Mutations in a minibinder against an LPXTG cell wall anchor domain-containing protein

The target is an LPXTG cell wall anchor domain-containing protein from Flavobacteriia.

Target sequence, possibly one domain of the protein: MTKFWKFFEYAYLVIAVVLFVDGFTRLNTEPQKAYLIIGFGVLAIFMYFFKKRMRKRFEERNTNQNQ

Starting binder, the first template: SPLLKDIKETLEKQGVTATLIFNFIVAEGGPPSLAQKTIHFFLKVNLMSVEIMLKEVKEIEKDEPDKELVEEIKGMLEYQSISLKFMINYIENN

A model of the two together, with the target as the first chain:
């Protein structure tokens, strides 16, 4: 169950890396779209941190109850 | 409860993020780029996360004294699940 949380956290990081790479390659040709794409990458990183903090709290609760 | 407050904050930010992503994909048009495919996947990850969170919140509900907060979070999760399914289906069919 909690293993899916780690998968989703890593998925956000992969998404961020892909969006950063794509956005940076577009800075010279499509700067307006590049800024939006990079912005979504930043949002994906923020979601990673929020989900990671929330996962830690879920795991603490589950561990205390299951032990 | 610190956990429920963290969940609520995360859901508020996730909802805004998903809406911005959907509007960008719909407005861009044309053949799907790598960015559009990646952002589409971002919506799918958010949907899976929302569904799992709803399951976990139902377990928390048993021990949580603030029932009103729990019901608010459940409503947010259900709304976001429906909204994400609609957005993803729209993108996949267009």
């Amino acid at each position: 169950m909690t293993k899916f949380w780690k998968f989703f956290e890593y998925a956000y990081l992969v998404i961020a890396v892909v969006l950063f790479v794509d956005g940076f390659t577009r800075l010279n040709t499509e700067p307006q779209k590049a800024y939006l794409i990079i912005g979504f990458g930043v949002l994906a990183i923020f979601m990673y941190f929020f989900k990671k903090r929330m996962r830690k709290r879920f795991e603490e609760r589950n561990t205390n109850q299951n032990q | 409860s610190p956990l429920l407050k963290d969940i609520k904050e995360t859901l508020e930010k996730q909802g805004v993020t998903a809406t911005l992503i959907f509007n960008f994909i719909v407005a861009e048009g044309g053949p799907p780029s790598l960015a559009q495919k990646t952002i589409h996947f971002f919506l799918k990850v958010n949907l899976m996360s929302v569904e799992i969170m709803l399951k976990e919140v139902k377990e928390i509900e048993k021990d949580e004294p603030d029932k009103e907060l729990v019901e608010e979070i459940k409503g947010m999760l259900e709304y976001q699940s429906i909204s994400l399914k609609f957005m993803i289906n729209y993108i996949e069919n267009n």

All structures and binding effects here are computed rather than measured, so they may be mistaken.

1. In Pro2→Ser/Thr38→Lys, the binder gives up a proline that grazes target Arg57 and a threonine that sits against target Ile15, Val18 and Leu19. Does binding go down? Prediction: Yes, it goes down, and the template stays. No reliable bound structure emerges. A long, charged lysine probably suits that hydrophobic patch poorly, but the effects of the two mutations cannot be separated.

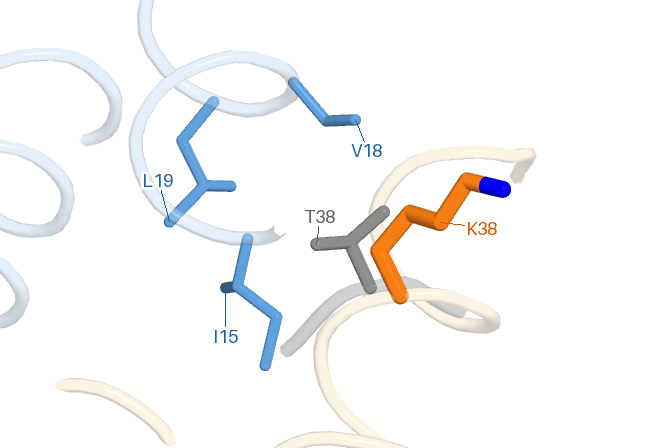
Thr38→Lys beside target Ile15, Val18 and Leu19, with the old side chain gray, the new one orange and target residues blue. These views use one predicted model apiece and draw its polar contacts as dashes; the text goes by what most predictions agree on, which may be fewer bonds.

2. Binder Asp63, in the second helix, forms a salt bridge with target Arg61. Is Asp63→Thr bad news for binding? Prediction: No, it is neutral news, and the template keeps Asp63. The threonine makes a hydrogen bond to the same arginine, which may make up for the lost charge pair.

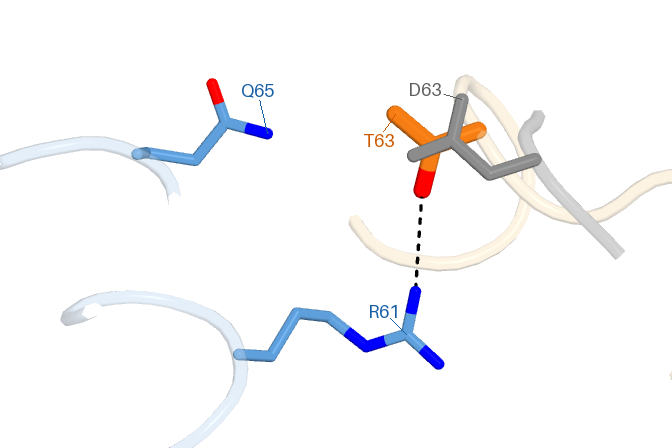
Asp63→Thr with target Arg61 and Gln65.

3. Binder Met48 lies against target Phe8, while Asp63 pairs with target Arg61. How is binding affected by Met48→Phe/Asp63→Glu? Prediction: Hardly at all, so neither mutation is kept. Phenylalanine still meets target Phe8 and glutamate retains the salt bridge, so the larger side chains appear to do the same jobs.

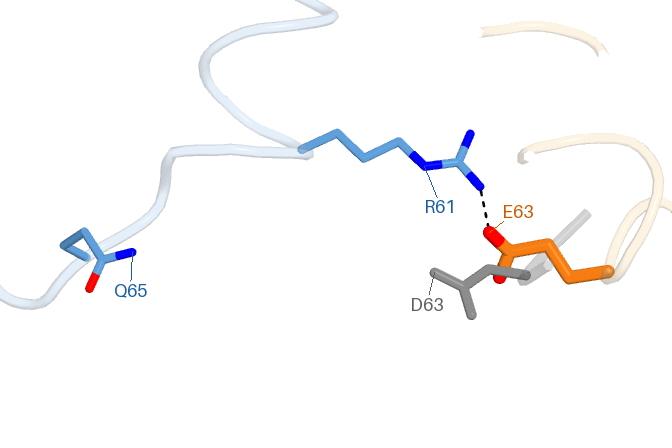
Asp63→Glu with target Arg61 and Gln65.

4. Ile7, in the binder's first helix, touches target Met54 and Phe58, whereas binder Lys55 has no lasting target contact. Does Ile7→Lys/Lys55→Leu weaken the interaction? Prediction: No, it is essentially unaffected, and the template is unchanged. The variant cannot be placed on the target with confidence, however, so contacts cannot explain the result, and it is weak evidence that position 7 accepts a charge.

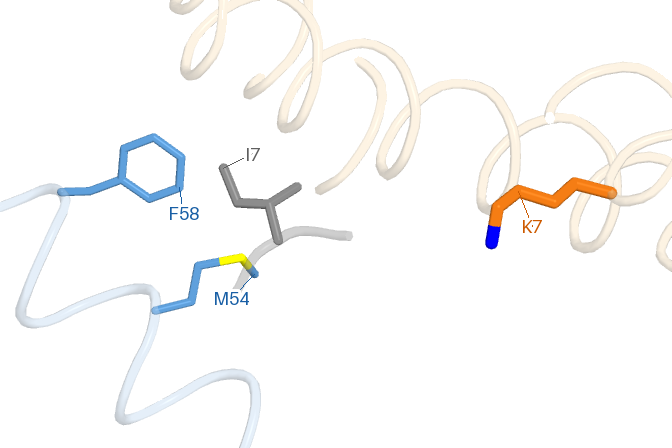
Ile7→Lys laid onto the earlier design's pose, with target Met54 and Phe58.

5. Phe42, in the binder's second helix, rests against target Tyr12, Ile15 and Ala44. Does Phe42→Glu enhance binding? Prediction: Yes, it does, and this design becomes the template. Glutamate keeps the contacts with target Tyr12 and Ile15 but not Ala44. Elsewhere, binder Pro2 settles against target Arg57, and binder Asp6 against target Arg53. A slimmer side chain that still has reach may let the binder seat better, though the contacts reveal no role for its charge.

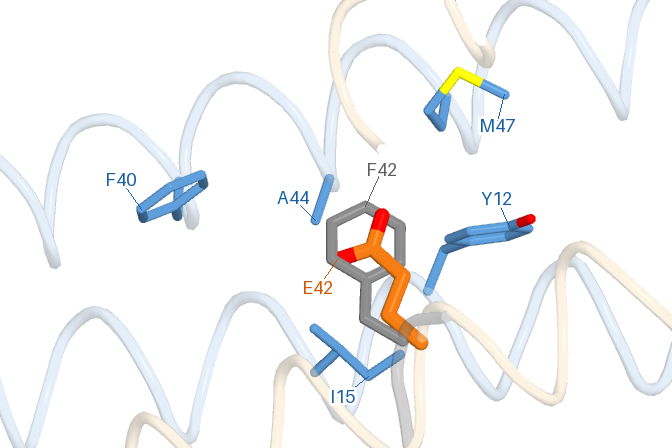
Phe42→Glu among target Tyr12, Ile15, Phe40, Ala44 and Met47.

6. Binder Glu42 now lies against target Tyr12 and Ile15. After Glu42→Ser, does binding drop? Prediction: Yes, it drops steeply, and Glu42 stays. The bound arrangement becomes uncertain. Serine is probably too short to cover the surface that both phenylalanine and glutamate reach, which suggests that polarity alone is not enough here.

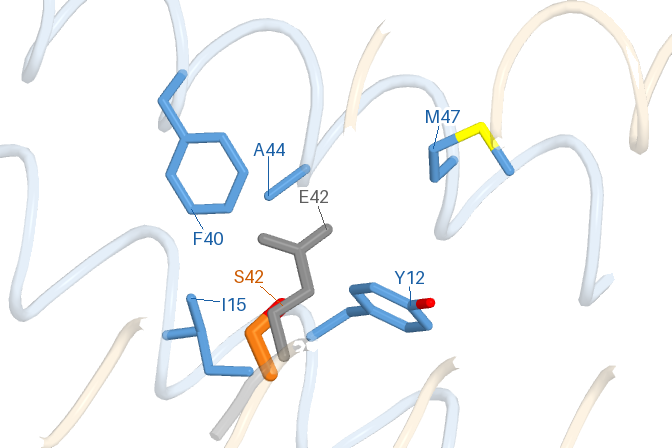
Glu42→Ser among target Tyr12, Ile15, Phe40, Ala44 and Met47.

7. Leu34, at the start of the binder's second helix, contacts target Val18. Is Leu34→Pro bad news for binding? Prediction: Yes, binding suffers, so the leucine is retained. Proline loses that contact and only brushes target Asp22 and Arg26, although the backbone of binder Ala35 gains a hydrogen bond to that aspartate. Poorer packing, or proline's rigid ring reshaping the start of the helix, may be responsible.

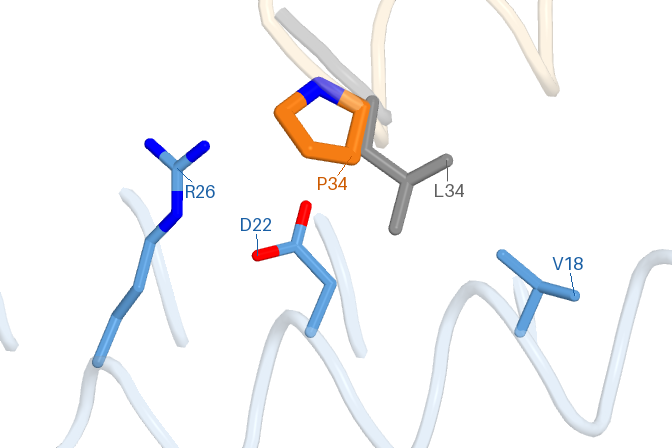
Leu34→Pro near target Val18, Asp22 and Arg26.

8. Glu9, in the binder's first helix, makes a salt bridge with target Arg53. How does Glu9→Ala affect binding? Prediction: Negatively, and the template keeps Glu9. Alanine finds no steady partner. Binder Pro2 also loses target Arg57, and binder Thr10 loses target Phe50 and Lys51. New links from binder Ala35 to target Asp22 and binder Asp63 to target Arg61 apparently fail to compensate. The original salt bridge may help hold the first helix in place.

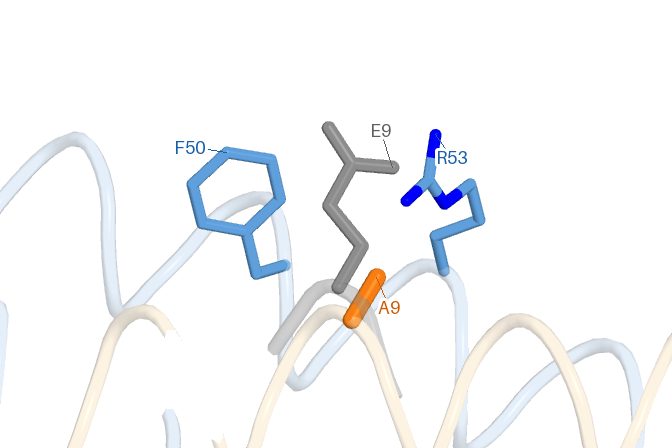
Glu9→Ala with target Phe50 and Arg53.

9. Binder Lys13, a helical turn further along, leans on target Phe50. Does Lys13→Arg weaken the interaction? Prediction: No, the interaction is much the same, and the mutation is not adopted. Arginine meets the same ring, and exchanging one long, positive side chain for another probably offers this surface nothing new.

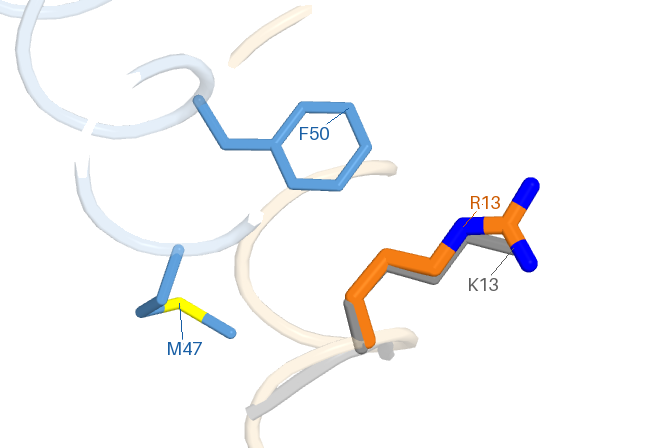
Lys13→Arg with target Met47 and Phe50.

10. Binder Gln14 touches target Met47 and hydrogen bonds to target Lys51, while binder Glu42 contacts target Tyr12 and Ile15. Does Gln14→Tyr/Glu42→Val enhance binding? Prediction: No, it greatly reduces binding, and the template stands. The modelled complex is too uncertain to read contacts from. Bulky tyrosine may disrupt the hydrogen bond, and valine, like serine, may lack reach, but neither mutation can be blamed individually.

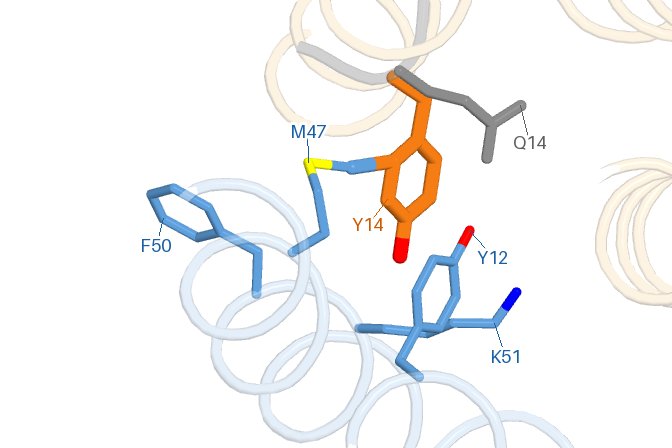
Gln14→Tyr among target Tyr12, Met47, Phe50 and Lys51.

11. Thr10, in the binder's first helix, nestles against target Phe50, Lys51 and Met54. Does binding fall after Thr10→Val? Prediction: No, it stays level, and Thr10 remains in the template. Valine has nearly the same shape and touches the same residues, suggesting that fit matters more here than the hydroxyl group.

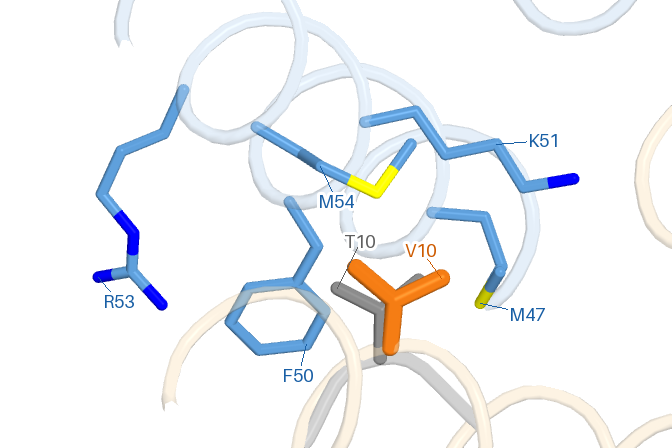
Thr10→Val among target Met47, Phe50, Lys51, Arg53 and Met54.

12. Pro2, near the binder's amino terminus, rests on target Arg57. Is Pro2→Lys bad news for binding? Prediction: No, the news is neutral, and the proline stays. Lysine still lies against the arginine, bringing like charges close, while binder Asp63 gains a salt bridge to target Arg61. Flexibility at the chain's end may soften the repulsion.

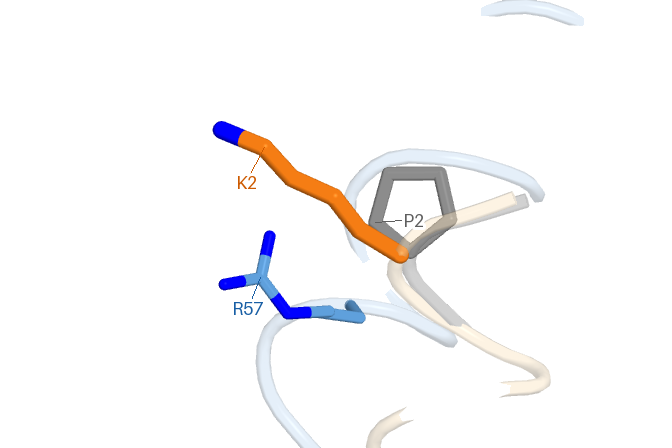
Pro2→Lys beside target Arg57.

13. The template still has Lys13 against target Phe50. How is binding affected by Lys13→Phe? Prediction: Positively, and this design becomes the template. The new ring contacts target Leu43, Phe46 and Met47 as well as Phe50, and binder Leu34 gains a contact with target Asp22. A broad aromatic side chain probably covers this hydrophobic stretch of target helix better than charged lysine or arginine.

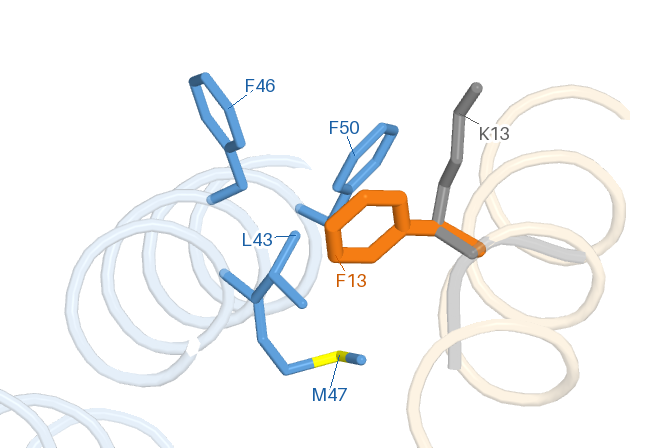
Lys13→Phe among target Leu43, Phe46, Met47 and Phe50.

14. In the binder's second helix, Ile39 touches target Leu19 and Phe40, and Met53 touches target Trp5 and Met54. Does Ile39→Leu/Met53→Leu weaken the interaction? Prediction: No, it tightens greatly, and both mutations enter the template. Each leucine keeps its predecessor's partners, and Leu53 also reaches target Phe58. Leucine's shape may fit these hydrophobic surfaces more snugly, but neither mutation is tested alone, so the credit belongs to the pair.

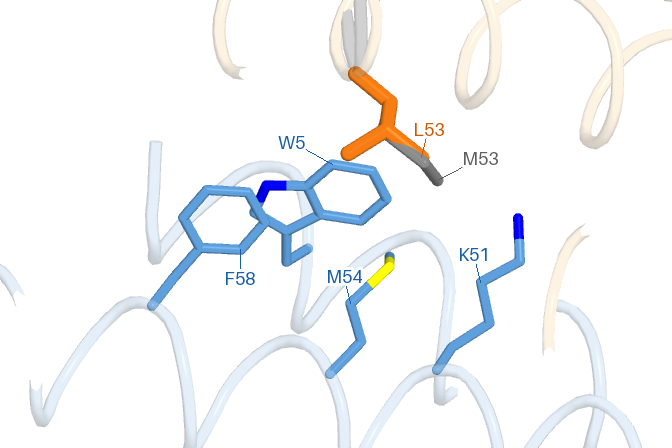
Met53→Leu among target Trp5, Lys51, Met54 and Phe58.

15. Binder Ile7 sits against target Met54 and Phe58. Does the Ile7→Val variant enhance binding? Prediction: No, binding is about the same, and Ile7 is retained. The shorter valine keeps only target Met54, while binder Glu64 gains a salt bridge to target Arg61. Losing target Phe58 may cost little because other binder residues also cover it.

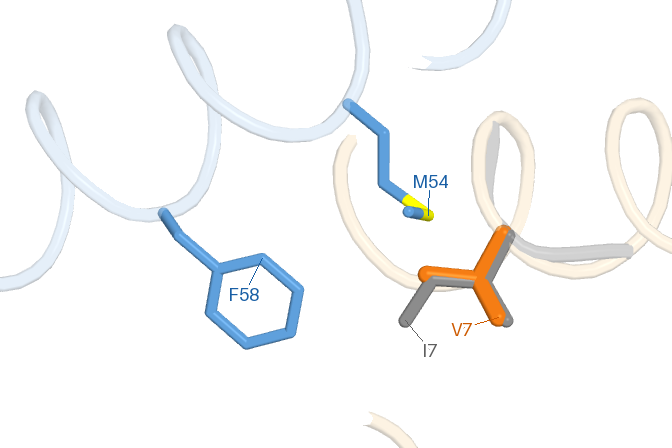
Ile7→Val with target Met54 and Phe58.

16. Met48, in the binder's second helix, contacts target Phe8. Does binding decline with Met48→Ser? Prediction: No, it holds level, and the template is unchanged. Even the small serine touches that ring. Together with the earlier design carrying Phe48, this suggests that the position is undemanding about size.

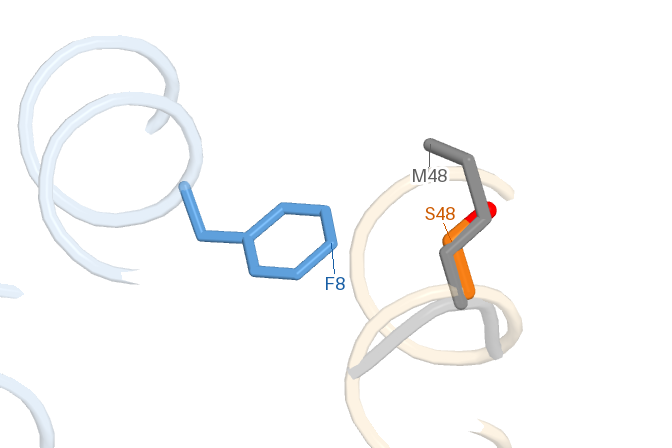
Met48→Ser beside target Phe8.

17. Ile60, late in the binder's second helix, lies along target Arg61. Is Ile60→Asp bad news for binding? Prediction: Yes, binding suffers, and Ile60 stays. The loss comes even though the aspartate and binder Glu64 both form salt bridges with that arginine. Nonpolar contact with its long side chain may be worth more than extra charge pairs, and aspartate is also a poor helix former.

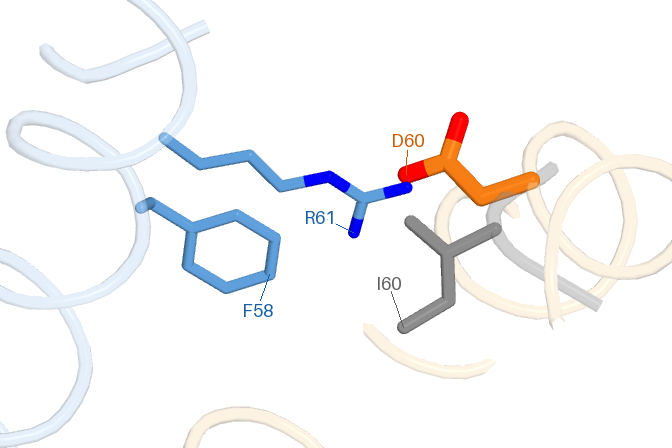
Ile60→Asp with target Phe58 and Arg61.

18. In this template, Asp63 has a salt bridge to target Arg61 and a hydrogen bond to target Gln65. Does Asp63→His weaken the interaction? Prediction: No, it is essentially unaffected, and the mutation is set aside. Histidine makes no persistent target contact, so those polar links probably add little, perhaps because water competes for them at the interface's edge.

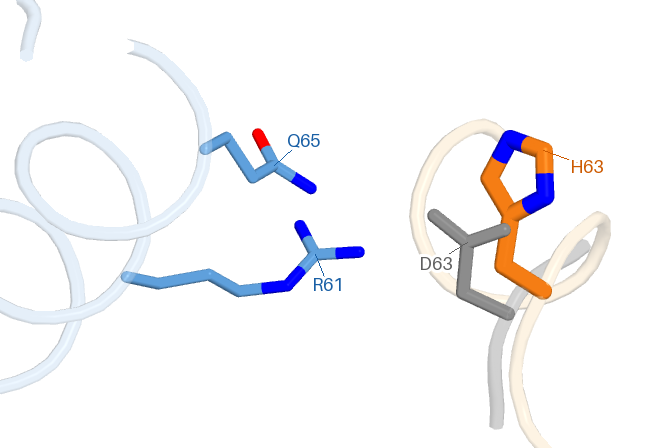
Asp63→His with target Arg61 and Gln65.

19. Binder Leu34 now touches target Val18 and Asp22. Does Leu34→Val enhance binding? Prediction: No, binding is practically unaltered, and Leu34 stays. Valine keeps only the contact with target Asp22, and binder Glu64 gains a salt bridge to target Arg61. Since valine also gives up target Val18, proline's earlier penalty may owe more to its backbone constraints than to that lost contact.

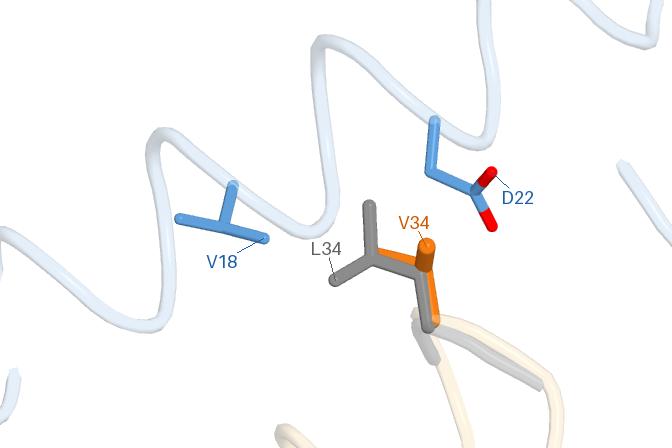
Leu34→Val near target Val18 and Asp22.

The best overall is design 14, which carries Lys13→Phe/Ile39→Leu/Phe42→Glu/Met53→Leu. It is predicted to bind far better than the starting binder, and its interface is modelled with confidence.

Final sequence: SPLLKDIKETLEFQGVTATLIFNFIVAEGGPPSLAQKTLHFELKVNLMSVEILLKEVKEIEKDEPDKELVEEIKGMLEYQSISLKFMINYIENN

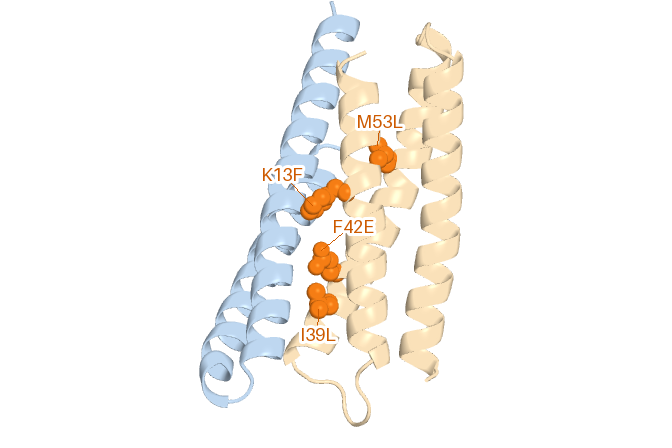
The whole final complex, with the target pale blue, the binder pale orange and the side chains that differ from the start as orange spheres.

What does this target want from a binder? The predictions favor two helices presenting a largely hydrophobic face. On the first, they favor an aromatic residue at position 13 over a positive one, facing target Leu43, Phe46, Met47 and Phe50. On the second, they favor leucines at 39 and 53 together, the former against target Leu19 and Phe40 and the latter against target Trp5, Met54 and Phe58. Binder position 42 appears to need enough length to reach target Tyr12 and Ile15, with glutamate the best of those tried.

Among polar contacts, the predictions favor keeping binder Glu9 paired with target Arg53. The final model also retains salt bridges from binder Asp6 to target Arg53 and Arg57, and a hydrogen bond from binder Gln14 to target Lys51, though no design isolates their worth. Binder positions 2, 48 and 63 tolerate quite different side chains, and valine is acceptable at 7, 10 and 34.

The predictions disfavor serine at binder position 42, alanine at 9, proline at 34 and aspartate in place of the nonpolar Ile60, even with a salt bridge in return. Lysine at 38, tyrosine at 14 and valine at 42 are also suspect, although each appears only alongside another mutation.